Scientist: What stands out at this site is a tryptophan, the only one in the target, on a strand near its N-terminus. The target is a Tlde1 domain-containing protein from bacteria, and the binder is a single-chain minibinder. These are the sequences we start from.
Target: MAWEYDQSSGVIRLNGAYMGQGYAGTGGGRDNPDMEDREDVGPILRGTYDIGTSYRHSSLGPAVMNLDPVGHNAHGRTLFRIHGNNARDDASEGCIVLPPNVRRLIAGSADRRLEVVR
Starting binder: MSVSELIEFILKEYIKKNPKYKKLLKIYKKYSKKRKKKEFKDEKEREKFLERVKKNGLLAFFGYFMLSVKEDEEKEDEEEAKDFKLMMKLLEEQ

The predicted pose of the binder on its target:
């Protein structure tokens, strides 16, 4: 069983159940799977990731979780995380931005695997 | 019909089958005070919600419930984190 994030819709699901919605990427790369290979612009790449434990990040705020690729190297793109939004709604250059209650659910889940899908 | 009335009805049906879900109702009531008031837009939305609950059980209305709760990006609360962890444990055991 795994968490699933859709690059286009920004929807996150657990075992097929809708759990919330966010975004990933910036500008023309925001929620654009065709730009997943564009460093610092496109959304987090398709693939399997391990969801790290939740922590407070000094600049990204509470309930941040690292995303570590499993079986791939994310085409050299690094430092993917789940984190919160900013007031400008432009907090991502590839990371998954989700609302705080959604992040807290993920943090509390026993399922620590994320599938990023197109 | 209010979203709250439907959610409590569904949770009470689960409690009849297994009393462990009383803990989920307790958590729901604790946080329901922070809900942005939401009602179903129309009967079609309510029917879609019920179909998702039939398919996915408590996970489906947990997702709906959490979308309705007021959120604070800067909030950090150890008791809330423990409650959400227990909630997820109960939801994942289905």
């Amino acid at each position: 069983m795994a968490w699933e994030y859709d690059q286009s819709s920004g929807v996150i699901r657990l075992n097929g159940a809708y759990m919330g919605q966010g975004y990933a990427g910036t500008g023309g790369g925001r929620d654009n799977p065709d730009m997943e290979d564009r460093e610092d612009v496109g959304p987090i790449l398709r693939g399997t990731y391990d969801i790290g434990t939740s922590y407070r990040h000094s600049s990204l705020g509470p309930a941040v979780m690292n995303l570590d690729p499993v079986g791939h190297n994310a085409h050299g793109r690094t430092l993917f995380r789940i984190h919160g939004n900013n007031a400008r709604d432009d907090a991502s250059e590839g990371c998954i931005v989700l609302p705080p209650n959604v992040r807290r659910l993920i943090a509390g889940s026993a399922d620590r695997r994320l599938e990023v899908v197109r | 019909m209010s979203v709250s009335e439907l959610i409590e009805f569904i949770l009470k049906e689960y409690i009849k089958k297994n009393p462990k879900y009383k803990k989920l109702l307790k958590i729901y009531k604790k946080y329901s005070k922070k809900r942005k008031k939401k009602e179903f837009k129309d009967e079609k939305e309510r029917e879609k919600f019920l179909e998702r609950v039939k398919k996915n059980g408590l996970l489906a209305f947990f997702g709906y419930f959490m979308l309705s709760v007021k959120e604070d990006e800067e909030k950090e609360d150890e008791e809330e984190a423990k409650d959400f962890k227990l909630m997820m444990k109960l939801l994942e055991e289905q």

Colleague: That tryptophan is Trp3. Around it the target offers a nonpolar patch with Ala17, Met19 and Leu105, the aromatic Tyr18, and three arginines, Arg56, Arg103 and Arg104. Structures and binding effects alike are computed, judged from a model's score for the interface, and nothing here is measured.

Scientist: Trial 1 is N56V + L59I, on the binder's helices 3 and 4. I'd be much obliged if you could tell me whether the pair improves affinity for the target.

Colleague: No, predicted affinity drops, and the working design stays as it is. Binder Asn56 packs against target Ala17, and binder Leu59 against Ala17 and Met19. With Val56 and Ile59 the model cannot place the complex with confidence, so no new contacts can be read. Both new residues are nonpolar, and the contacts explain neither the drop nor which substitution matters more.

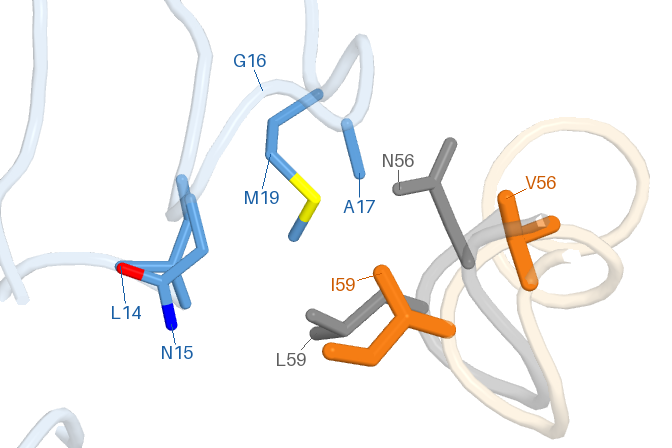
Close-up of N56V + L59I, with the old side chains gray, the new ones orange and the target's Leu14, Asn15, Gly16, Ala17 and Met19 blue. In every panel, a dashed line is a polar contact in that particular model; the discussion ignores those that don't recur across predictions.

Scientist: Trial 2 is F62E, one turn further along helix 4. Is binding impaired?

Colleague: Yes, badly impaired in the prediction, so Phe62 stays. It packs on target Met19 and Leu105. With Glu62 the model again finds no pose it trusts. My inference is that a negative charge is a poor match for two nonpolar side chains.

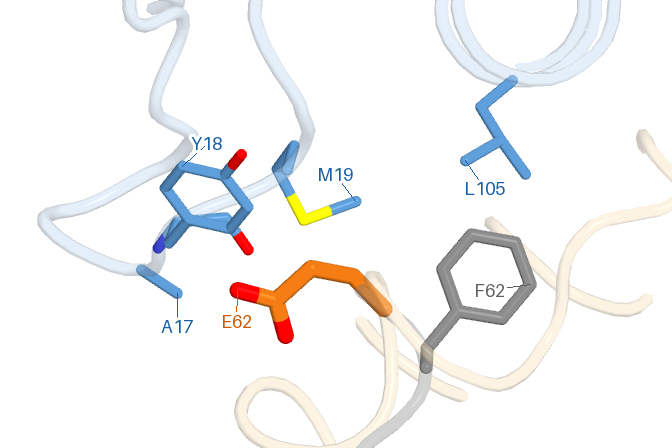
Close-up of F62E, the variant laid onto the earlier design's pose, with the target's Ala17, Tyr18, Met19 and Leu105.

Scientist: Trial 3 is G63A + K70E, the first on helix 4 and the second in the loop after it. What do they do to binding?

Colleague: They strengthen it, by prediction, and both are carried forward. Gly63 only grazes target Tyr18 and Met19, while Ala63 packs on Met19. Residue 70 has a slight contact with target Asn101 both as lysine and as glutamate. The added methyl group probably suits nonpolar Met19, but the two substitutions share the credit.

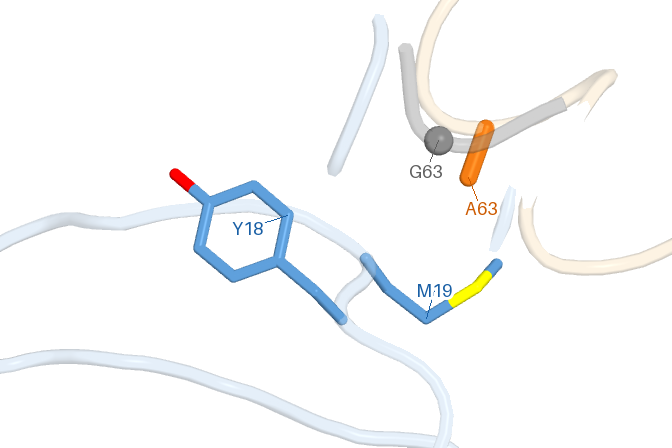
Close-up of G63A, with the target's Tyr18 and Met19.

Scientist: Trial 4 is L67E, late in helix 4. Is it likely to be harmful to binding?

Colleague: No, it is predicted to be beneficial, and it joins the working design. Leu67 packs on target Gly20. Glu67 instead packs on target Tyr18 and hydrogen-bonds to it, and binder Met66 now packs on Asn101. A likely reason is that glutamate can form a hydrogen bond with Tyr18, which a leucine side chain cannot.

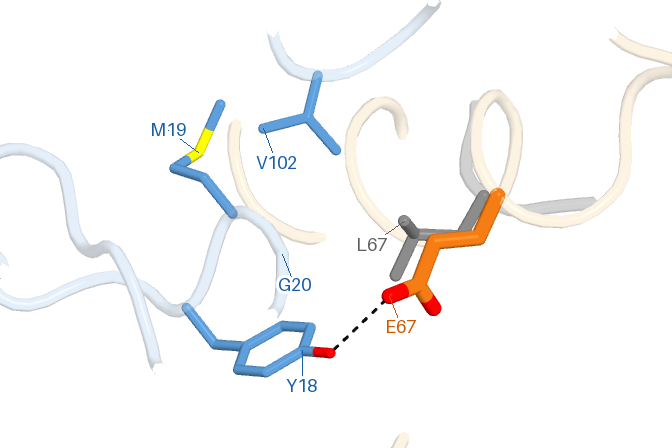
Close-up of L67E, with the target's Tyr18, Met19, Gly20 and Val102.

Scientist: Trial 5 is E80N, on helix 5, which trades a charge for a neutral polar group. Does it strengthen the binding of the binder to the target?

Colleague: No, predicted binding stays about the same, and Glu80 is kept. In the working design Glu80 touches target Arg104 only lightly, and Asn80 has no lasting contact with the target. Presumably there is little here to lose.

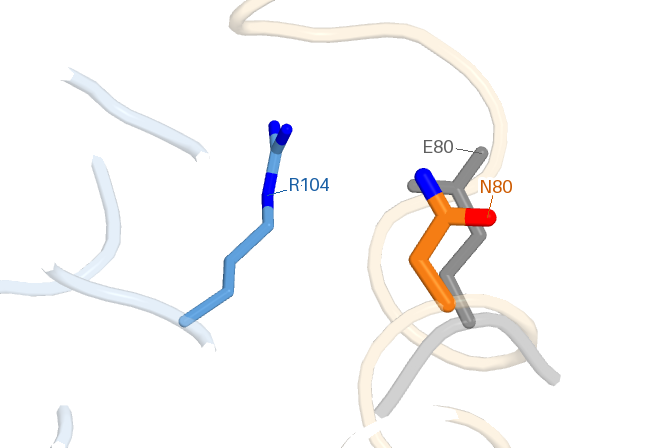
Close-up of E80N, with the target's Arg104.

Scientist: Trial 6 is F84Q + K85N, two neighbors on helix 5. If you have time, could you check whether the pair gives the target a stronger partner than the working design?

Colleague: No, a much weaker one is predicted, and neither is kept. Phe84 packs on target Asn101, Arg104 and Leu105, while Lys85 merely brushes Gly108. The variant has no confidently modelled pose. Losing the large aromatic ring at 84 is the likelier cause, though the trial doesn't separate the two.

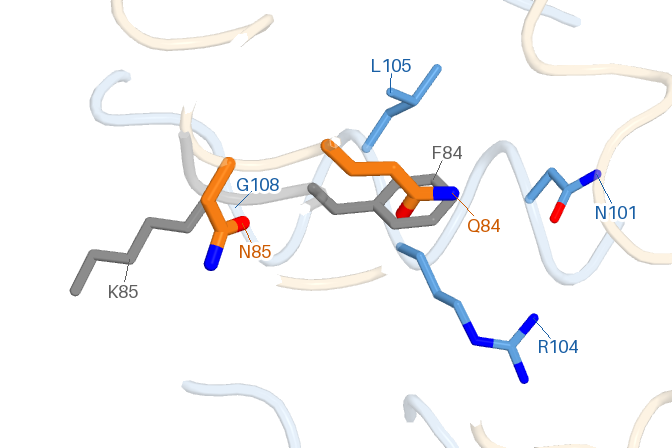
Close-up of F84Q + K85N, with the target's Asn101, Arg104, Leu105 and Gly108.

Scientist: Trial 7 is F65L + F84Y, on helices 4 and 5. Does affinity improve?

Colleague: Yes, predicted affinity improves, and both substitutions are carried forward. Residue 65 has no steady contact with the target before or after. Tyr84 keeps the packing on target Arg104 and Leu105 and trades that on Asn101 for a hydrogen bond to it. Elsewhere, binder Glu74 and Glu80 form salt bridges with target Arg56 and Arg104. Tyrosine plausibly helps by keeping the ring and adding a polar group, but F65L came with it.

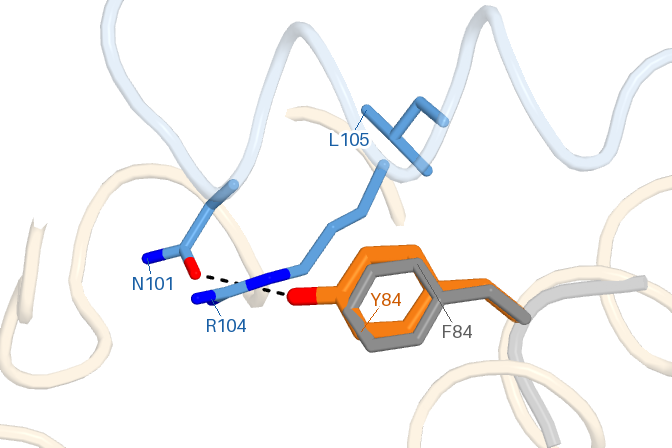
Close-up of F84Y, with the target's Asn101, Arg104 and Leu105.

Scientist: Trial 8 is E73M, in the loop between helices 4 and 5. Is binding impaired?

Colleague: Yes, impaired in the prediction, and Glu73 stays. It packs on target Pro100 and makes a salt bridge with Arg103. Met73 keeps the proline but, having no charge, gives up the salt bridge, which is the likely cost. Further off, binder Arg52 stops packing on Tyr18, and Glu74 swaps its salt bridge with Arg56 for a backbone hydrogen bond to it.

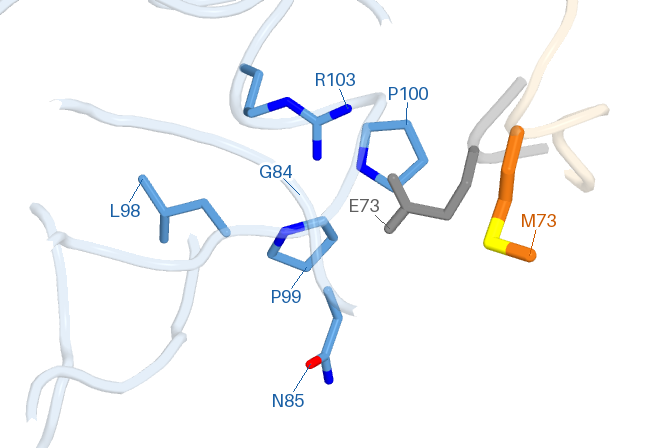
Close-up of E73M, with the target's Gly84, Asn85, Leu98, Pro99, Pro100 and Arg103.

Scientist: Trial 9 is K85T, back on helix 5 and this time alone. What does it do to binding?

Colleague: Nothing notable; predicted binding holds steady, and the working design keeps Lys85. Lysine and threonine each make only a light contact with target Gly108. Glycine has no side chain to engage, so the choice here probably matters little.

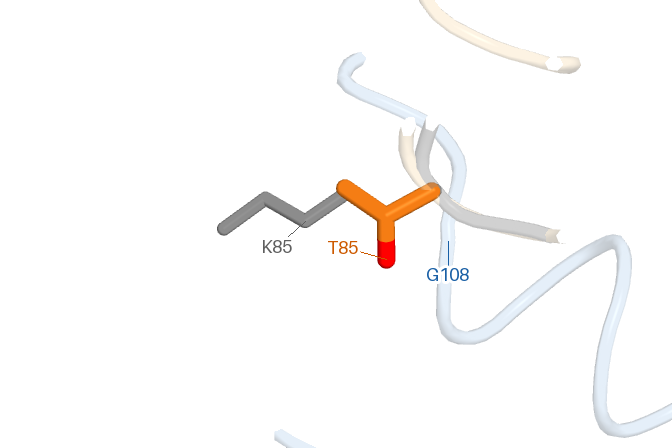
Close-up of K85T, with the target's Gly108.

Scientist: Trial 10 is E76I, in the same loop as Glu73. Is it likely to be harmful?

Colleague: Yes, harmful by prediction, so Glu76 remains. It packs on target Arg56 and Pro62 and makes a salt bridge with Arg56. Ile76 packs on Arg104 instead, and binder Glu74 loses its own salt bridge with Arg56. An uncharged side chain cannot pair with that arginine, which probably accounts for the drop.

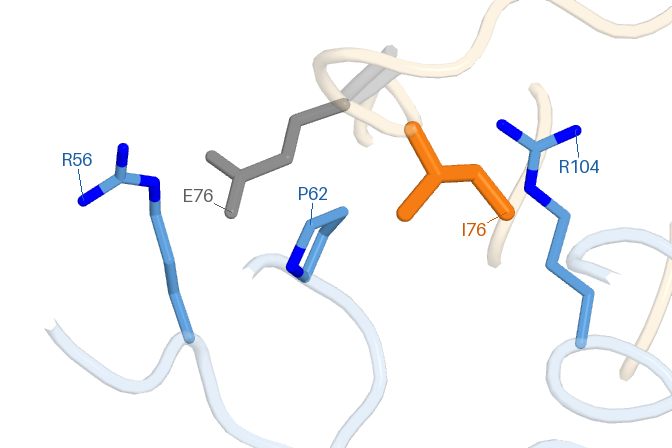
Close-up of E76I, with the target's Arg56, Pro62 and Arg104.

Scientist: Trial 11 is L90I, near the end of helix 5, one nonpolar residue for another of the same size. Does it strengthen binding?

Colleague: Yes, it is predicted to strengthen binding, and Ile90 enters the working design. The contacts don't explain why. Residue 90 has no steady contact with the target either way, Met66 loses a backbone hydrogen bond to Asn101, and binder Glu92 comes close to target Asp111, which has the same charge.

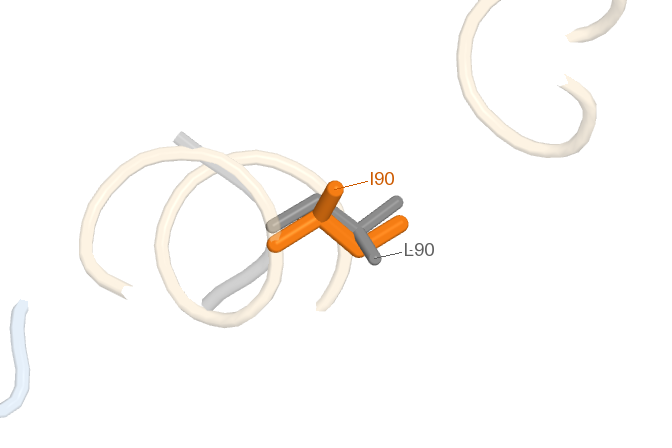
Close-up of L90I, where no target residue is close enough to be drawn.

Scientist: Trial 12 is K23E + R52E, on helices 2 and 3, and each reverses a charge. Would that make a stronger partner than the working design?

Colleague: No, a far weaker one is expected, and both are dropped. Residue 23 has no steady contact with the target in either form. Arg52 packs on target Tyr18, whereas the Glu52 side chain hydrogen-bonds to the backbone of Tyr18. Binder Glu71 also gains packing on Asn101. Those gains evidently don't compensate, perhaps because arginine's packing on the tyrosine is lost, but the two charge reversals aren't separated.

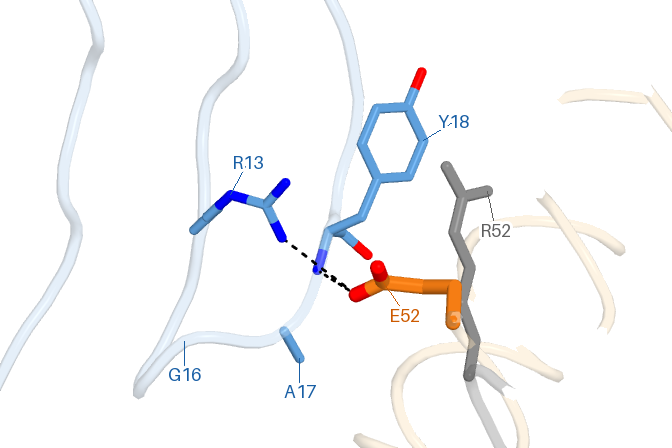
Close-up of R52E, with the target's Arg13, Gly16, Ala17 and Tyr18.

Scientist: Trial 13 is E71V + E76Y, both in the loop before helix 5. Does affinity improve?

Colleague: No, predicted affinity drops sharply, and the glutamates stay. Residue 71 packs on target Pro100 as glutamate and as valine. Tyr76 packs on Pro62, Ala63 and Arg104 but loses the salt bridge with Arg56, and binder Asp72 gains a backbone hydrogen bond to Arg104. The missing salt bridge is a likely part of the cost, though the pair can't be split here.

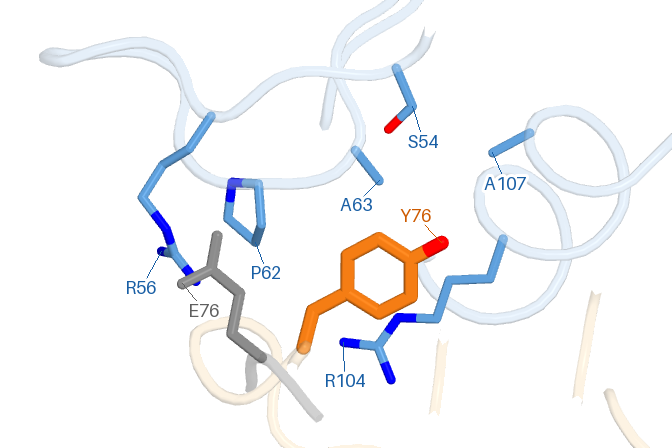
Close-up of E76Y, with the target's Ser54, Arg56, Pro62, Ala63, Arg104 and Ala107.

Scientist: Trial 14 is R52L, at position 52 alone. Is binding impaired?

Colleague: Yes, severely impaired by prediction, and Arg52 is retained. Leu52 scarcely meets target Tyr18, where arginine packs on it. That happens despite gains elsewhere: a Met66 backbone hydrogen bond to Asn101, Glu71 packing on Asn101 and Met88 packing on Met19. I infer that leucine is too short and uncharged to replace arginine beside this tyrosine.

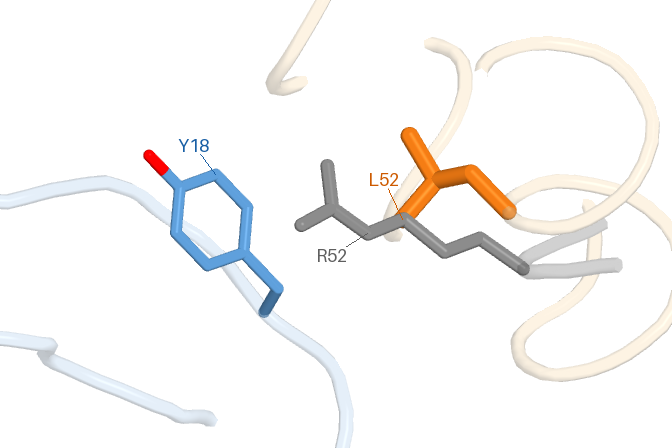
Close-up of R52L, with the target's Tyr18.

Scientist: Trial 15 is E76Y, without its earlier companion. What does it do to binding?

Colleague: It weakens predicted binding, and Glu76 stays. Tyr76 packs on target Arg104 but gives up Pro62 and the salt bridge with Arg56, again the likely cost. Binder Arg52 also stops packing on Tyr18, while Met66, Glu71 and Glu92 gain contacts with Asn101, Asn101 and Leu14. So E76Y is harmful by itself in the model, though the pair with E71V fell further.

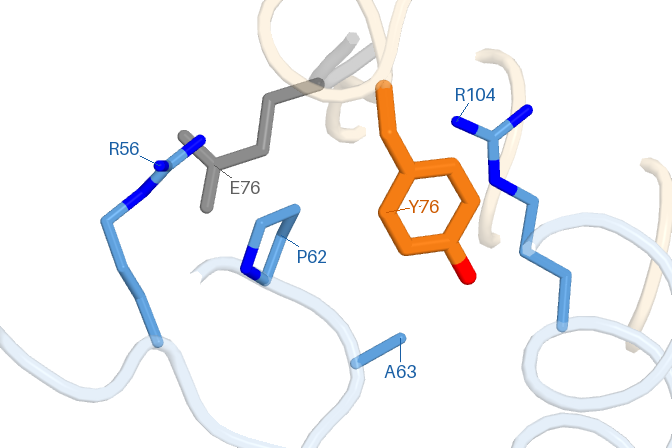
Close-up of E76Y, with the target's Arg56, Pro62, Ala63 and Arg104.

Scientist: Trial 16 is S68G + E71V, at the end of helix 4 and in the loop. Is the pair likely to be harmful?

Colleague: Yes, harmful by prediction, and neither is kept. Residue 68 has no steady target contact in either form. Val71 keeps its packing on target Pro100 and adds Arg104. Met66 and Glu73 gain backbone hydrogen bonds, to Asn101 and Arg56, and Glu73 packs on Pro62 where Glu76 no longer does. The contacts don't account for the drop, and neither substitution can be singled out.

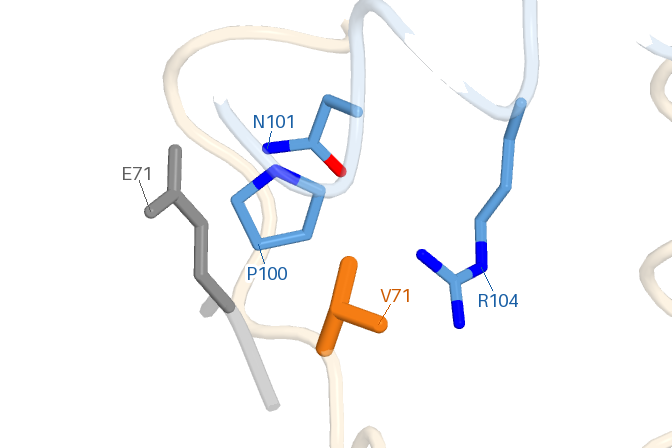
Close-up of E71V, the old binder laid onto the new pose, with the target's Pro100, Asn101 and Arg104.

Scientist: Trial 17 is I7E, on helix 1, a nonpolar residue for a charged one. Does it strengthen binding?

Colleague: Yes, predicted binding gets stronger, and Glu7 is carried forward. Residue 7 has no steady contact with the target before or after, so any effect is indirect. Elsewhere, Met66 and Val69 gain backbone hydrogen bonds to target Asn101, and Glu67 packs on Tyr18, while Met88 loses Leu105. Why a change at 7 would bring this about isn't clear.

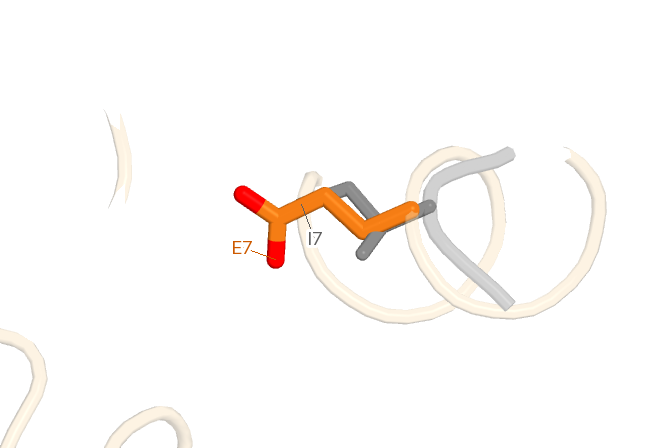
Close-up of I7E, where no target residue is close enough to be drawn.

Scientist: Trial 18 is R52Y, an aromatic residue at position 52. Is that a stronger partner for the target than the working design?

Colleague: No, a weaker one is predicted, so Arg52 stays. Tyr52 has only a slight contact with target Tyr18. Asn56 loses its packing on Ala17, and the hydrogen bonds from Val69 and Tyr84 to Asn101 go too, although Tyr84 now packs on Asn101 and Met88 on Leu105. An aromatic ring, it seems, doesn't replace arginine here.

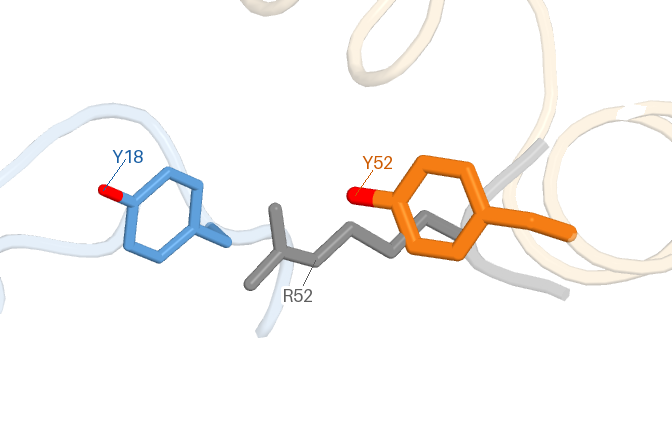
Close-up of R52Y, with the target's Tyr18.

Scientist: Where does that leave us?

Colleague: With the design from trial 17 as the overall best, predicted to bind far better than the start. It carries I7E, G63A, F65L, L67E, K70E, F84Y and L90I.
Final binder: MSVSELEEFILKEYIKKNPKYKKLLKIYKKYSKKRKKKEFKDEKEREKFLERVKKNGLLAFFAYLMESVEEDEEKEDEEEAKDYKLMMKILEEQ

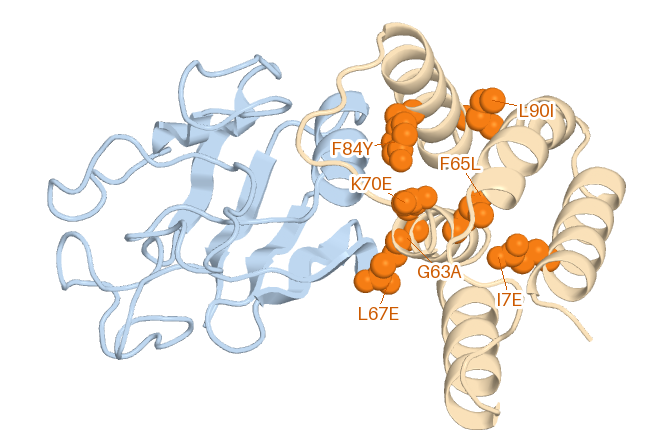
The whole final complex, with the target pale blue, the binder pale orange and the side chains that differ from the start shown as orange spheres.

Scientist: What does this target want from a binder, then?

Colleague: The predictions favor nonpolar side chains on helix 4 against target Ala17 and Met19: leucine at 59, alanine at 63, and phenylalanine at 62, where a charge is very costly. Beside Tyr18 they favor glutamate at 67 and arginine at 52. Leucine and tyrosine both fail at 52, and glutamate fails alongside K23E.

Position 84 wants an aromatic ring against Arg104 and Leu105, preferably tyrosine, which can also hydrogen-bond to Asn101, though its gain is shared with F65L. The loop wants acids facing the arginines: Glu73 for Arg103 and Glu76 for Arg56. Uncharged replacements at either position weaken predicted binding. Keeping Glu71 is also favored, with less certainty, since valine was tried there only in pairs.

Positions 80 and 85 tolerate change. The gains at 7 and 90 come without direct contact, so I'd treat them as particular to this binder and not as rules about the target.